# Fitting an antibody to a DUF5776 domain

The surface this antibody covered was a mix of short strands and loops, dotted with lysines, small polar side chains and a few aromatic rings. It belonged to a DUF5776 domain-containing protein from Staphylococcus equorum. Every structure here was modeled, and every binding outcome is a prediction drawn from those models rather than a measurement.

Target sequence: MTADKAFVTEINLNKIEGYVSHIPKSVEVIKKCKLYETISFNNDPIKTLKPGMTLDIVDLAFTDKLTPRLKTSDGYYLTANEKFVDIIN

Starting antibody Fv, heavy and light chains: VH: EVQLVESGGGLVQPGGSLRLSCAASGFTLSDYETHWVRQAPGKGLEWVAYINAKEGHTSYADSVKGRFTISADTSKNTAYLQMNSLRAEDTAVYYCARSDIEGKPDLDYWGQGTLVTVSS VL: DIQMTQSPSSLSASVGDRVTITCRASQSIDLLLAWYQQKPGKAPKLLIYSADDLQSGVPSRFSGSRSGTDFTLTISSLQPEDFATYYCQQDFKRPWTFGQGTKVEIK

Predicted starting complex, target first:
Amino acid sequence: MTADKAFVTEINLNKIEGYVSHIPKSVEVIKKCKLYETISFNNDPIKTLKPGMTLDIVDLAFTDKLTPRLKTSDGYYLTANEKFVDIIN
Amino acid sequence: EVQLVESGGGLVQPGGSLRLSCAASGFTLSDYETHWVRQAPGKGLEWVAYINAKEGHTSYADSVKGRFTISADTSKNTAYLQMNSLRAEDTAVYYCARSDIEGKPDLDYWGQGTLVTVSS
Amino acid sequence: DIQMTQSPSSLSASVGDRVTITCRASQSIDLLLAWYQQKPGKAPKLLIYSADDLQSGVPSRFSGSRSGTDFTLTISSLQPEDFATYYCQQDFKRPWTFGQGTKVEIK
């Protein structure tokens, strides 16, 4: 992890309320959201994630503009916003 | 209160230009995608363009690519649609609307629309 | 581009009628379809998102459903304020596209 990423994580936690702040082992979807191939959500989504789905997480990554995203074990991205996901230990 | 207010519409000759504004209030524009949707008189809705101001991403309908440019000024909480090389078929009411970046993919709030008339 | 085909293009109905409007996508759009209501001189209003989720503040007489690439908006008991034009819209793949609209008129 670079110094920029570590610094960004600390500052972003203070500025972006309502986002997952630590890398979870998995999450449960609690509100419909989308799965993407890219971290920035600049491509079309590949599918909808429905409430009750669980996903294994391998990273809490950040876009160039410091928006947190969850990376799945399959290498896809979804929102880290707690309105849409709950952490599962 | 969430509001979107379009302005800048009017009468213009073919080949002319206009810049439309979409002033947002009650929310931070960069937390949402801003979309332009147009409706020709007596016709249906046509998606035109979007911007994600936070990430800097844009996309355009084929009918307007190369002629229209969407942009945002986050310090003014305002999005813009620069329309160049206007044609008669661009005559429409232009709406701006927002979509949540993080979750639901719908256009939950719309402005009142601004009329653009392209006529000789 | 994904084409959205609505039917019927118009219908006449009475207050209290059950109204059904359909929308077919030319290819899979998953469940990423929205329904809008538009009254003359007004902007569209979101009714249903993600095929069957009711937008906040929208009456429960509105509902959405999906079967494959066929989507349905149902108004269980038509009210006087429901006479309007209804549009479906896919938001699965850009460019986002709308159906051509269904005008619901008083009989």

Residues are numbered sequentially along each chain, without an antibody numbering scheme. At the start, the heavy-chain loops lay against target Y19, S40, N42, T63, K65 and R69, while the light-chain loops ran from target K32 across D44, P45 and T48. Each mutant was compared with the parent sequence, meaning the best design up to that point.

## Heavy-chain G to P at position 103

With G to P at heavy-chain position 103, in CDR-H3, the mutant was about as likely to bind as the parent sequence, by the model. Glycine had only grazed the target, whereas the proline ring rested on target C33 and F84. Heavy-chain E55, however, lost its hydrogen bonds to target T63 and T67, so gains and losses may have canceled. Glycine stayed.

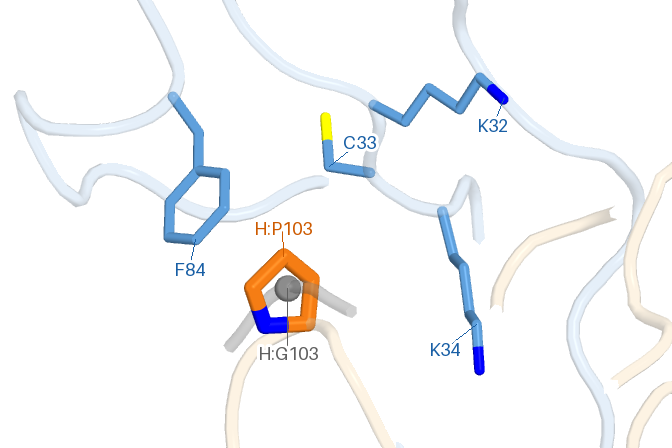
Heavy-chain G to P at position 103, with the old side chain in gray, the new one in orange, and target K32, C33, K34 and F84 in blue. These views use one predicted model apiece and draw its polar contacts as dashes; the description keeps to bonds found in a majority of the models.

## Heavy-chain K to M at position 104

Substituting K to M at heavy-chain position 104 made the antibody far more likely to bind, by the model. The lysine had made no lasting contact, but methionine settled against target K32, K34 and T48, and nearby heavy-chain D106 gained a salt bridge to target K34.

A lysine has a greasy stem beneath its charged tip. Methionine could plausibly lie along the target's lysine stems without bringing another positive charge among them. This mutant became the parent sequence.

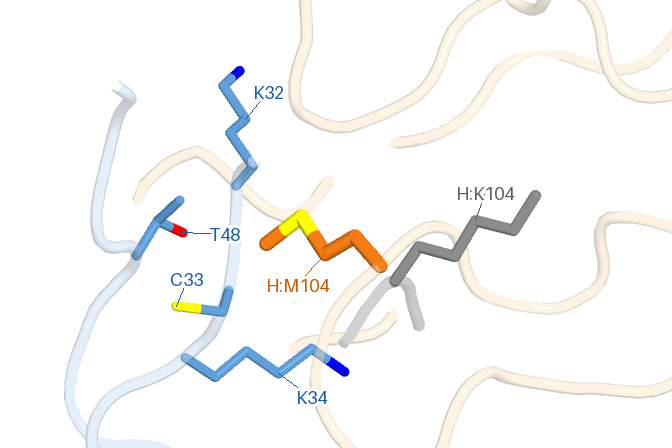
Heavy-chain K to M at position 104, beside target K32, C33, K34 and T48.

## Heavy-chain K to Y at position 54 and E to D at position 102

The next mutant combined two heavy-chain substitutions, K to Y at position 54 and E to D at position 102, and the model rated it more likely to bind. In CDR-H2, where lysine had hardly reached the target, tyrosine leaned on target K65 and hydrogen-bonded to its backbone. In CDR-H3, the shorter aspartate kept glutamate's salt bridge to target R69 and hydrogen bonds to Y19 and T79, and added one to N81.

Either substitution could have helped, and neither was tested alone. Both entered the parent sequence.

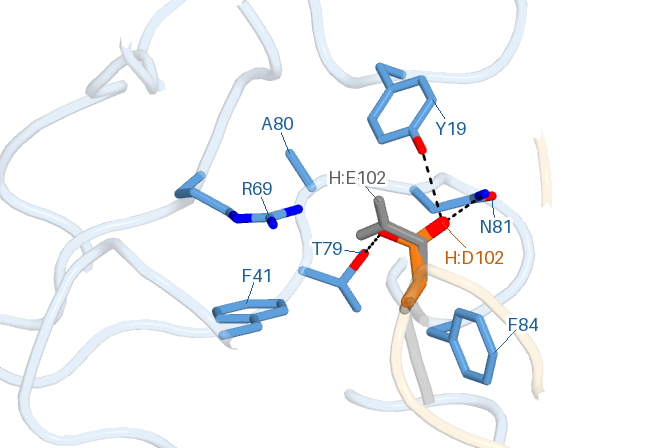
Heavy-chain E to D at position 102, among target Y19, F41, R69, T79, A80, N81 and F84.

## Heavy-chain T to Y at position 58

Predicted binding hardly moved with T to Y at heavy-chain position 58. Both residues merely brushed target N42, so the larger ring apparently found nothing to hold. Light-chain R94 lost a hydrogen bond to the backbone of that asparagine, at no evident cost. Threonine was retained.

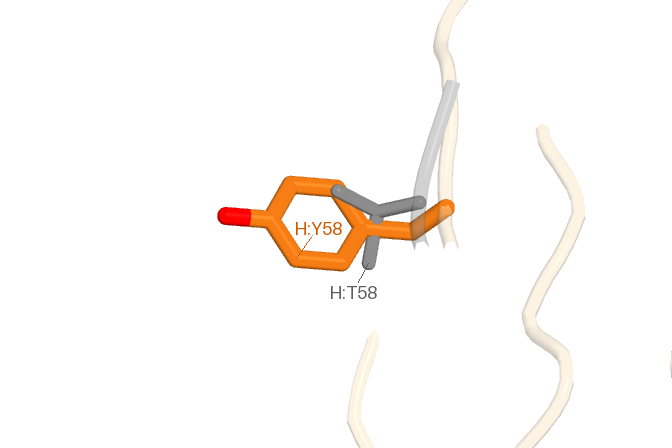
Heavy-chain T to Y at position 58, with no target residue near enough to be drawn.

## Light-chain S to R at position 50 and D to T at position 91

Two light-chain substitutions, S to R at position 50 and D to T at position 91, together left the antibody far less likely to bind, by the model. The serine had sat against target K32, hydrogen-bonding to it through the backbone, and the aspartate had been just within reach of target K34.

The mutant could not be placed on the target with confidence, so its contacts are unknown. Adding a positive charge and removing a negative one beside lysines could have been unfavorable, but neither substitution can be blamed alone. Both were dropped.

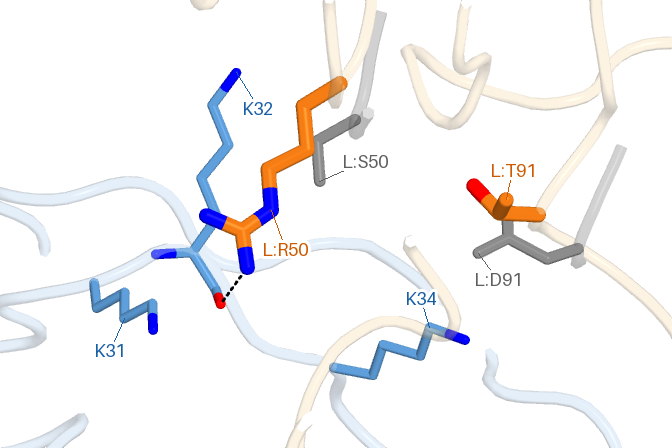
Light-chain S to R at position 50 and D to T at position 91, near target K31, K32 and K34.

## Heavy-chain Y to L at position 50

The model judged Y to L at heavy-chain position 50 neither more nor less likely to bind. Tyrosine had hydrogen-bonded to target N42, while leucine, which has no hydroxyl, made no consistent contact. That bond therefore seemed dispensable. The parent sequence kept its tyrosine.

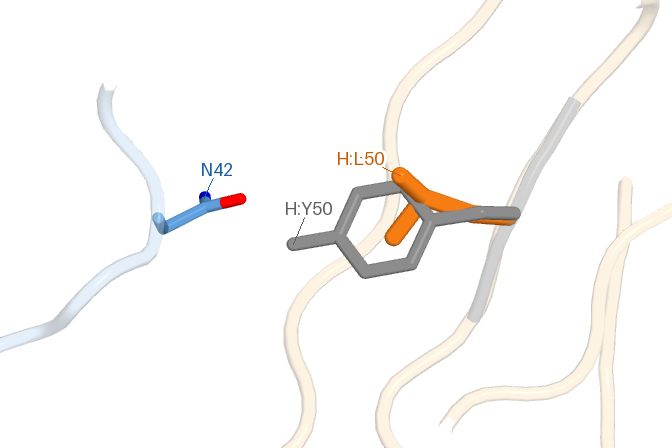
Heavy-chain Y to L at position 50, next to target N42.

## Light-chain D to N at position 53

After D to N at light-chain position 53, in CDR-L2, binding was predicted to be less likely. Asparagine still lay against target K32, but offered a neutral hydrogen bond where aspartate had formed a salt bridge. Because the two side chains are nearly the same shape, the lost charge was the probable cause. Aspartate remained.

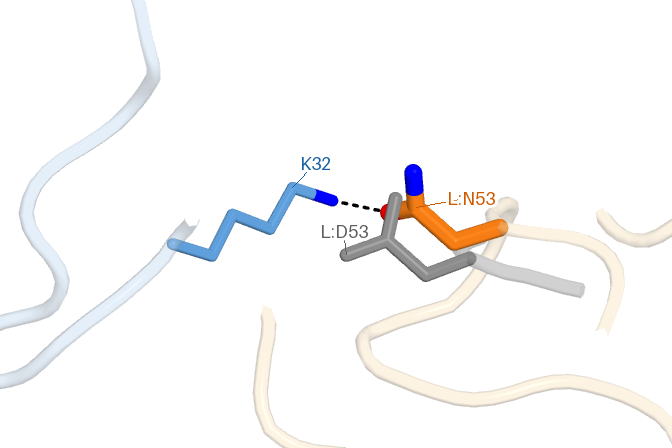
Light-chain D to N at position 53, facing target K32.

## Heavy-chain Y to S at position 54

A mutant with Y to S at heavy-chain position 54 came out level with the parent sequence in the model. Serine still touched target K65 but lacked tyrosine's hydrogen bond to its backbone. Contacts shifted around it: heavy-chain E55 left target T63 and T67 for S40, and heavy-chain I101 gained a backbone hydrogen bond to target R69. The ring did not appear essential, though tyrosine stayed in place.

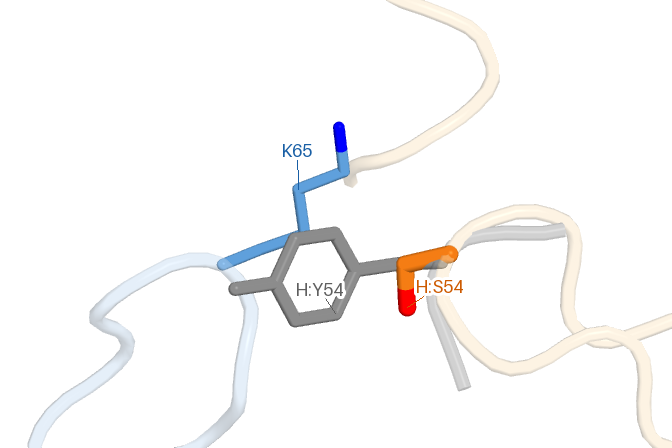
Heavy-chain Y to S at position 54 beside target K65, with the old binder laid onto the new pose.

## Light-chain F to V at position 92

Changing F to V at light-chain position 92, in CDR-L3, lowered the modeled likelihood of binding. Phenylalanine had covered target P45 and I46, while valine only skimmed D44 and P45. Aromatic rings stack well on proline, and valine was presumably too short to cover this nonpolar spot. The antibody's hydrogen bonds from heavy-chain Y50 and light-chain R94 to target N42 also disappeared. Valine was not carried forward.

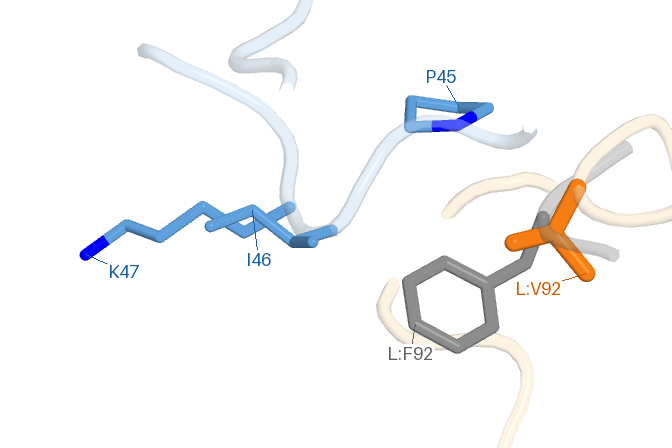
Light-chain F to V at position 92, by target P45, I46 and K47.

## Light-chain D to G at position 30

By the model, D to G at light-chain position 30, in CDR-L1, made binding far less likely. Aspartate had rested on target K47 and hydrogen-bonded to both the side chain and the backbone of T48. Glycine held none of this, and across the interface heavy-chain D102 lost its contact with target N81. The aspartate probably served as an anchor on that strand, although glycine may also have loosened the loop. The parent sequence was unchanged.

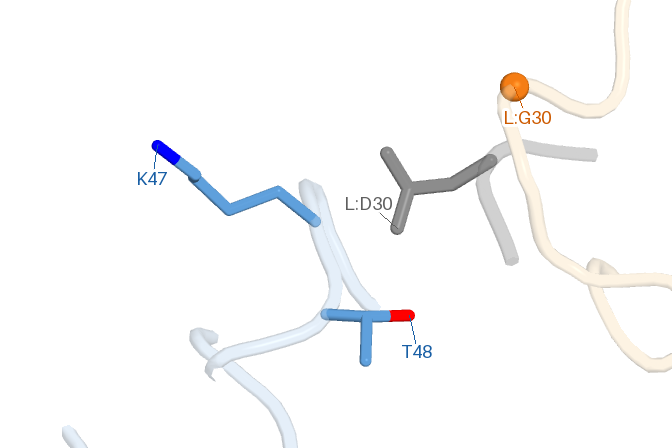
Light-chain D to G at position 30, opposite target K47 and T48.

## Heavy-chain G to F at position 103

The mutant carrying G to F at heavy-chain position 103 was less likely to bind, according to the model. Glycine had scarcely met target K34, whereas phenylalanine pressed against N81, K83 and F84. Other contacts rearranged, with heavy-chain D31 gaining a salt bridge to target K65 and heavy-chain E55 losing its hold on target T63.

The contacts alone do not explain the drop. Since proline had been tolerated here in an earlier parent sequence, the ring's bulk may have nudged the antibody out of position. Glycine was kept.

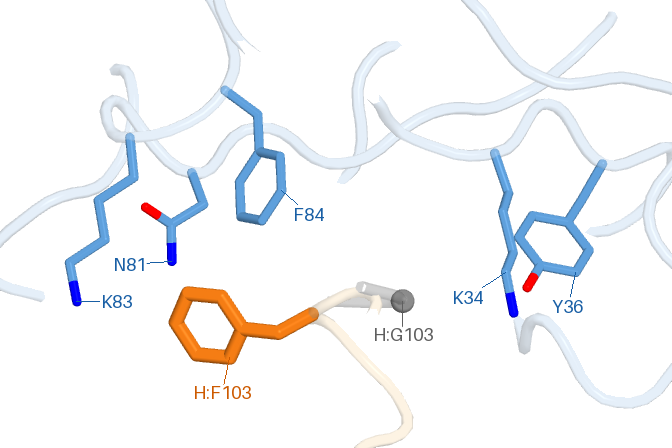
Heavy-chain G to F at position 103, among target K34, Y36, N81, K83 and F84.

## Heavy-chain D to L at position 102

For D to L at heavy-chain position 102, the model predicted a lower chance of binding. Leucine still touched target N81 and F84, but it gave up the salt bridge to R69 and the hydrogen bonds to Y19, T79 and N81. This polar cluster seemed to need a carboxylate, which glutamate and aspartate had both supplied. The substitution was discarded.

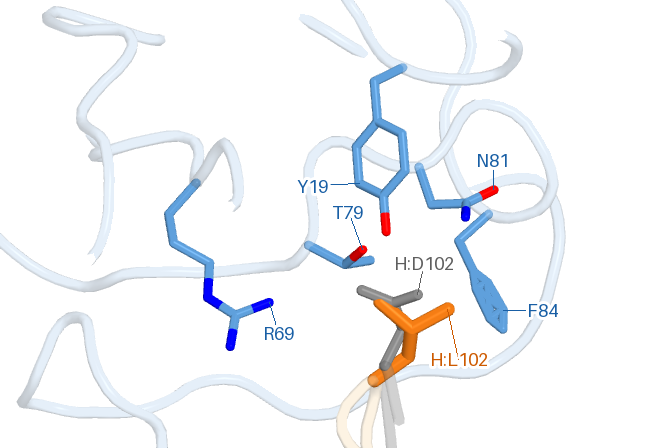
Heavy-chain D to L at position 102, surrounded by target Y19, R69, T79, N81 and F84.

## Light-chain D to E at position 53

Swapping D to E at light-chain position 53 left the predicted likelihood of binding essentially unchanged. Glutamate preserved the packing and salt bridge with target K32, and light-chain S50 added a hydrogen bond to the same lysine. Taken with the asparagine mutant, this suggested that charge mattered more than length here. The parent sequence retained aspartate.

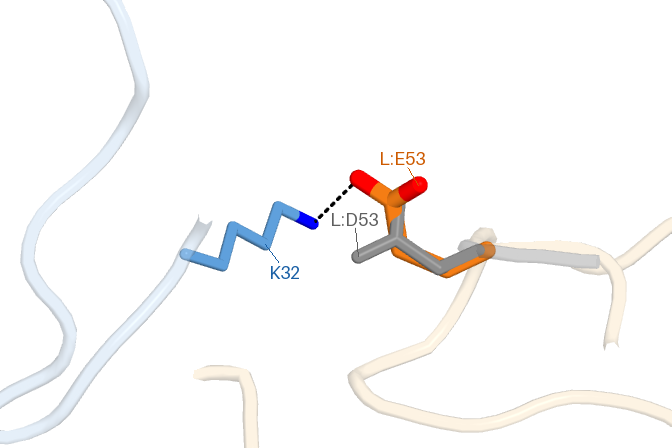
Light-chain D to E at position 53, alongside target K32.

## Heavy-chain N to L at position 52

With N to L at heavy-chain position 52, the antibody became more likely to bind, by the model. Asparagine had had no stable contact, and leucine only grazed target S40 and N42, so direct packing explained little.

Its neighbors changed more. Heavy-chain E55 traded a hydrogen bond to target T63 for bonds to S40 and N42, while heavy-chain Y54 lost its bond to the target K65 backbone and settled on T63. Leucine may have helped by reseating CDR-H2. This mutant became the parent sequence.

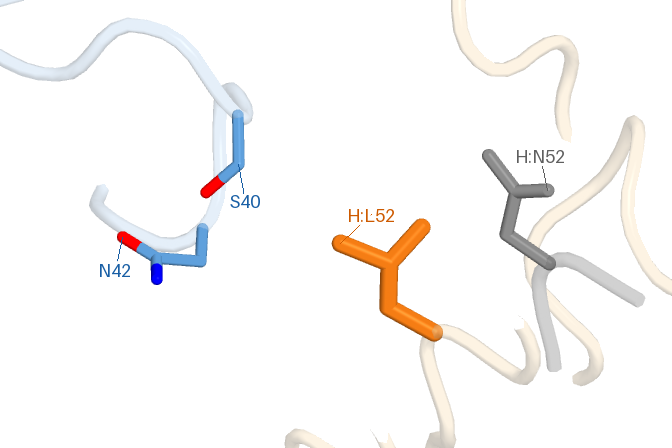
Heavy-chain N to L at position 52, near target S40 and N42.

## Light-chain L to F at position 32

The model found L to F at light-chain position 32 less likely to bind. Leucine had lain against target K34, and phenylalanine extended that contact to P45 and K47. However, light-chain D30 stopped packing against target T48, so the larger ring may have disturbed that anchor. Leucine stayed.

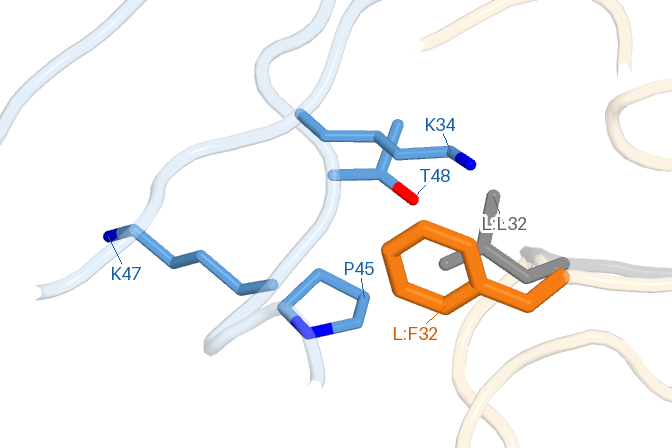
Light-chain L to F at position 32, beside target K34, P45, K47 and T48.

## Light-chain D to N at position 91

Substituting D to N at light-chain position 91 reduced the predicted chance of binding. In this parent sequence the aspartate formed a salt bridge with target K34, while asparagine made no persistent contact. Heavy-chain E55 also slipped from target S40 and N42 back to T63. As with light-chain position 53, losing an acid opposite a lysine was the likeliest explanation. Aspartate was kept.

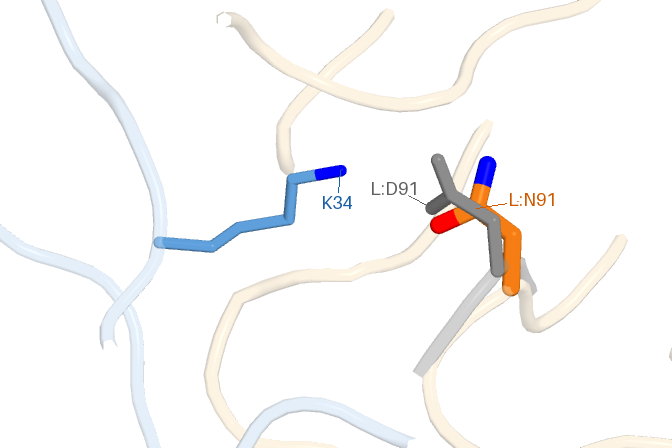
Light-chain D to N at position 91, facing target K34.

## The final design and what this target wants

The best design carried four heavy-chain substitutions: N to L at position 52, K to Y at position 54, E to D at position 102 and K to M at position 104. By the model, it was far more likely to bind than the starting antibody, and its interface was predicted with confidence.

Final sequence: VH: EVQLVESGGGLVQPGGSLRLSCAASGFTLSDYETHWVRQAPGKGLEWVAYILAYEGHTSYADSVKGRFTISADTSKNTAYLQMNSLRAEDTAVYYCARSDIDGMPDLDYWGQGTLVTVSS VL: DIQMTQSPSSLSASVGDRVTITCRASQSIDLLLAWYQQKPGKAPKLLIYSADDLQSGVPSRFSGSRSGTDFTLTISSLQPEDFATYYCQQDFKRPWTFGQGTKVEIK

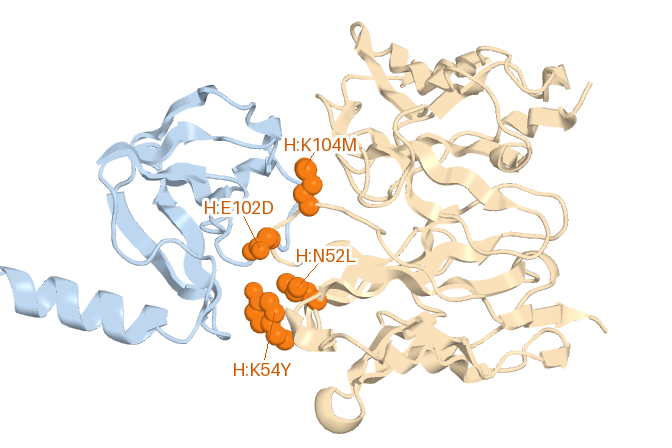
The final complex, with the target in pale blue, the antibody in pale orange and the side chains that differ from the start as orange spheres.

The predictions favored acids opposite the target's basic residues. Light-chain D52 and D53 paired with target K32, with glutamate serving equally well at position 53. Light-chain D91 and heavy-chain D106 paired with target K34. Heavy-chain position 102 called for a carboxylate beside target R69, Y19 and N81, and light-chain D30 appeared to anchor the antibody through hydrogen bonds to target T48.

Between these polar contacts, the model preferred nonpolar side chains of the right size: methionine at heavy-chain position 104 along target K32 and K34, phenylalanine at light-chain position 92 over target P45, and leucine at light-chain position 32 against target K34. Leucine was also favored at heavy-chain position 52, perhaps indirectly, while heavy-chain positions 50, 54 and 58 tolerated the substitutions tried.

The predictions argued against neutralizing the acids that were tested, placing positive charge beside target K32 and K34, or shrinking the ring over target P45. They also disfavored phenylalanine at heavy-chain position 103 and light-chain position 32, where touching more of the target came with a lower modeled chance of binding.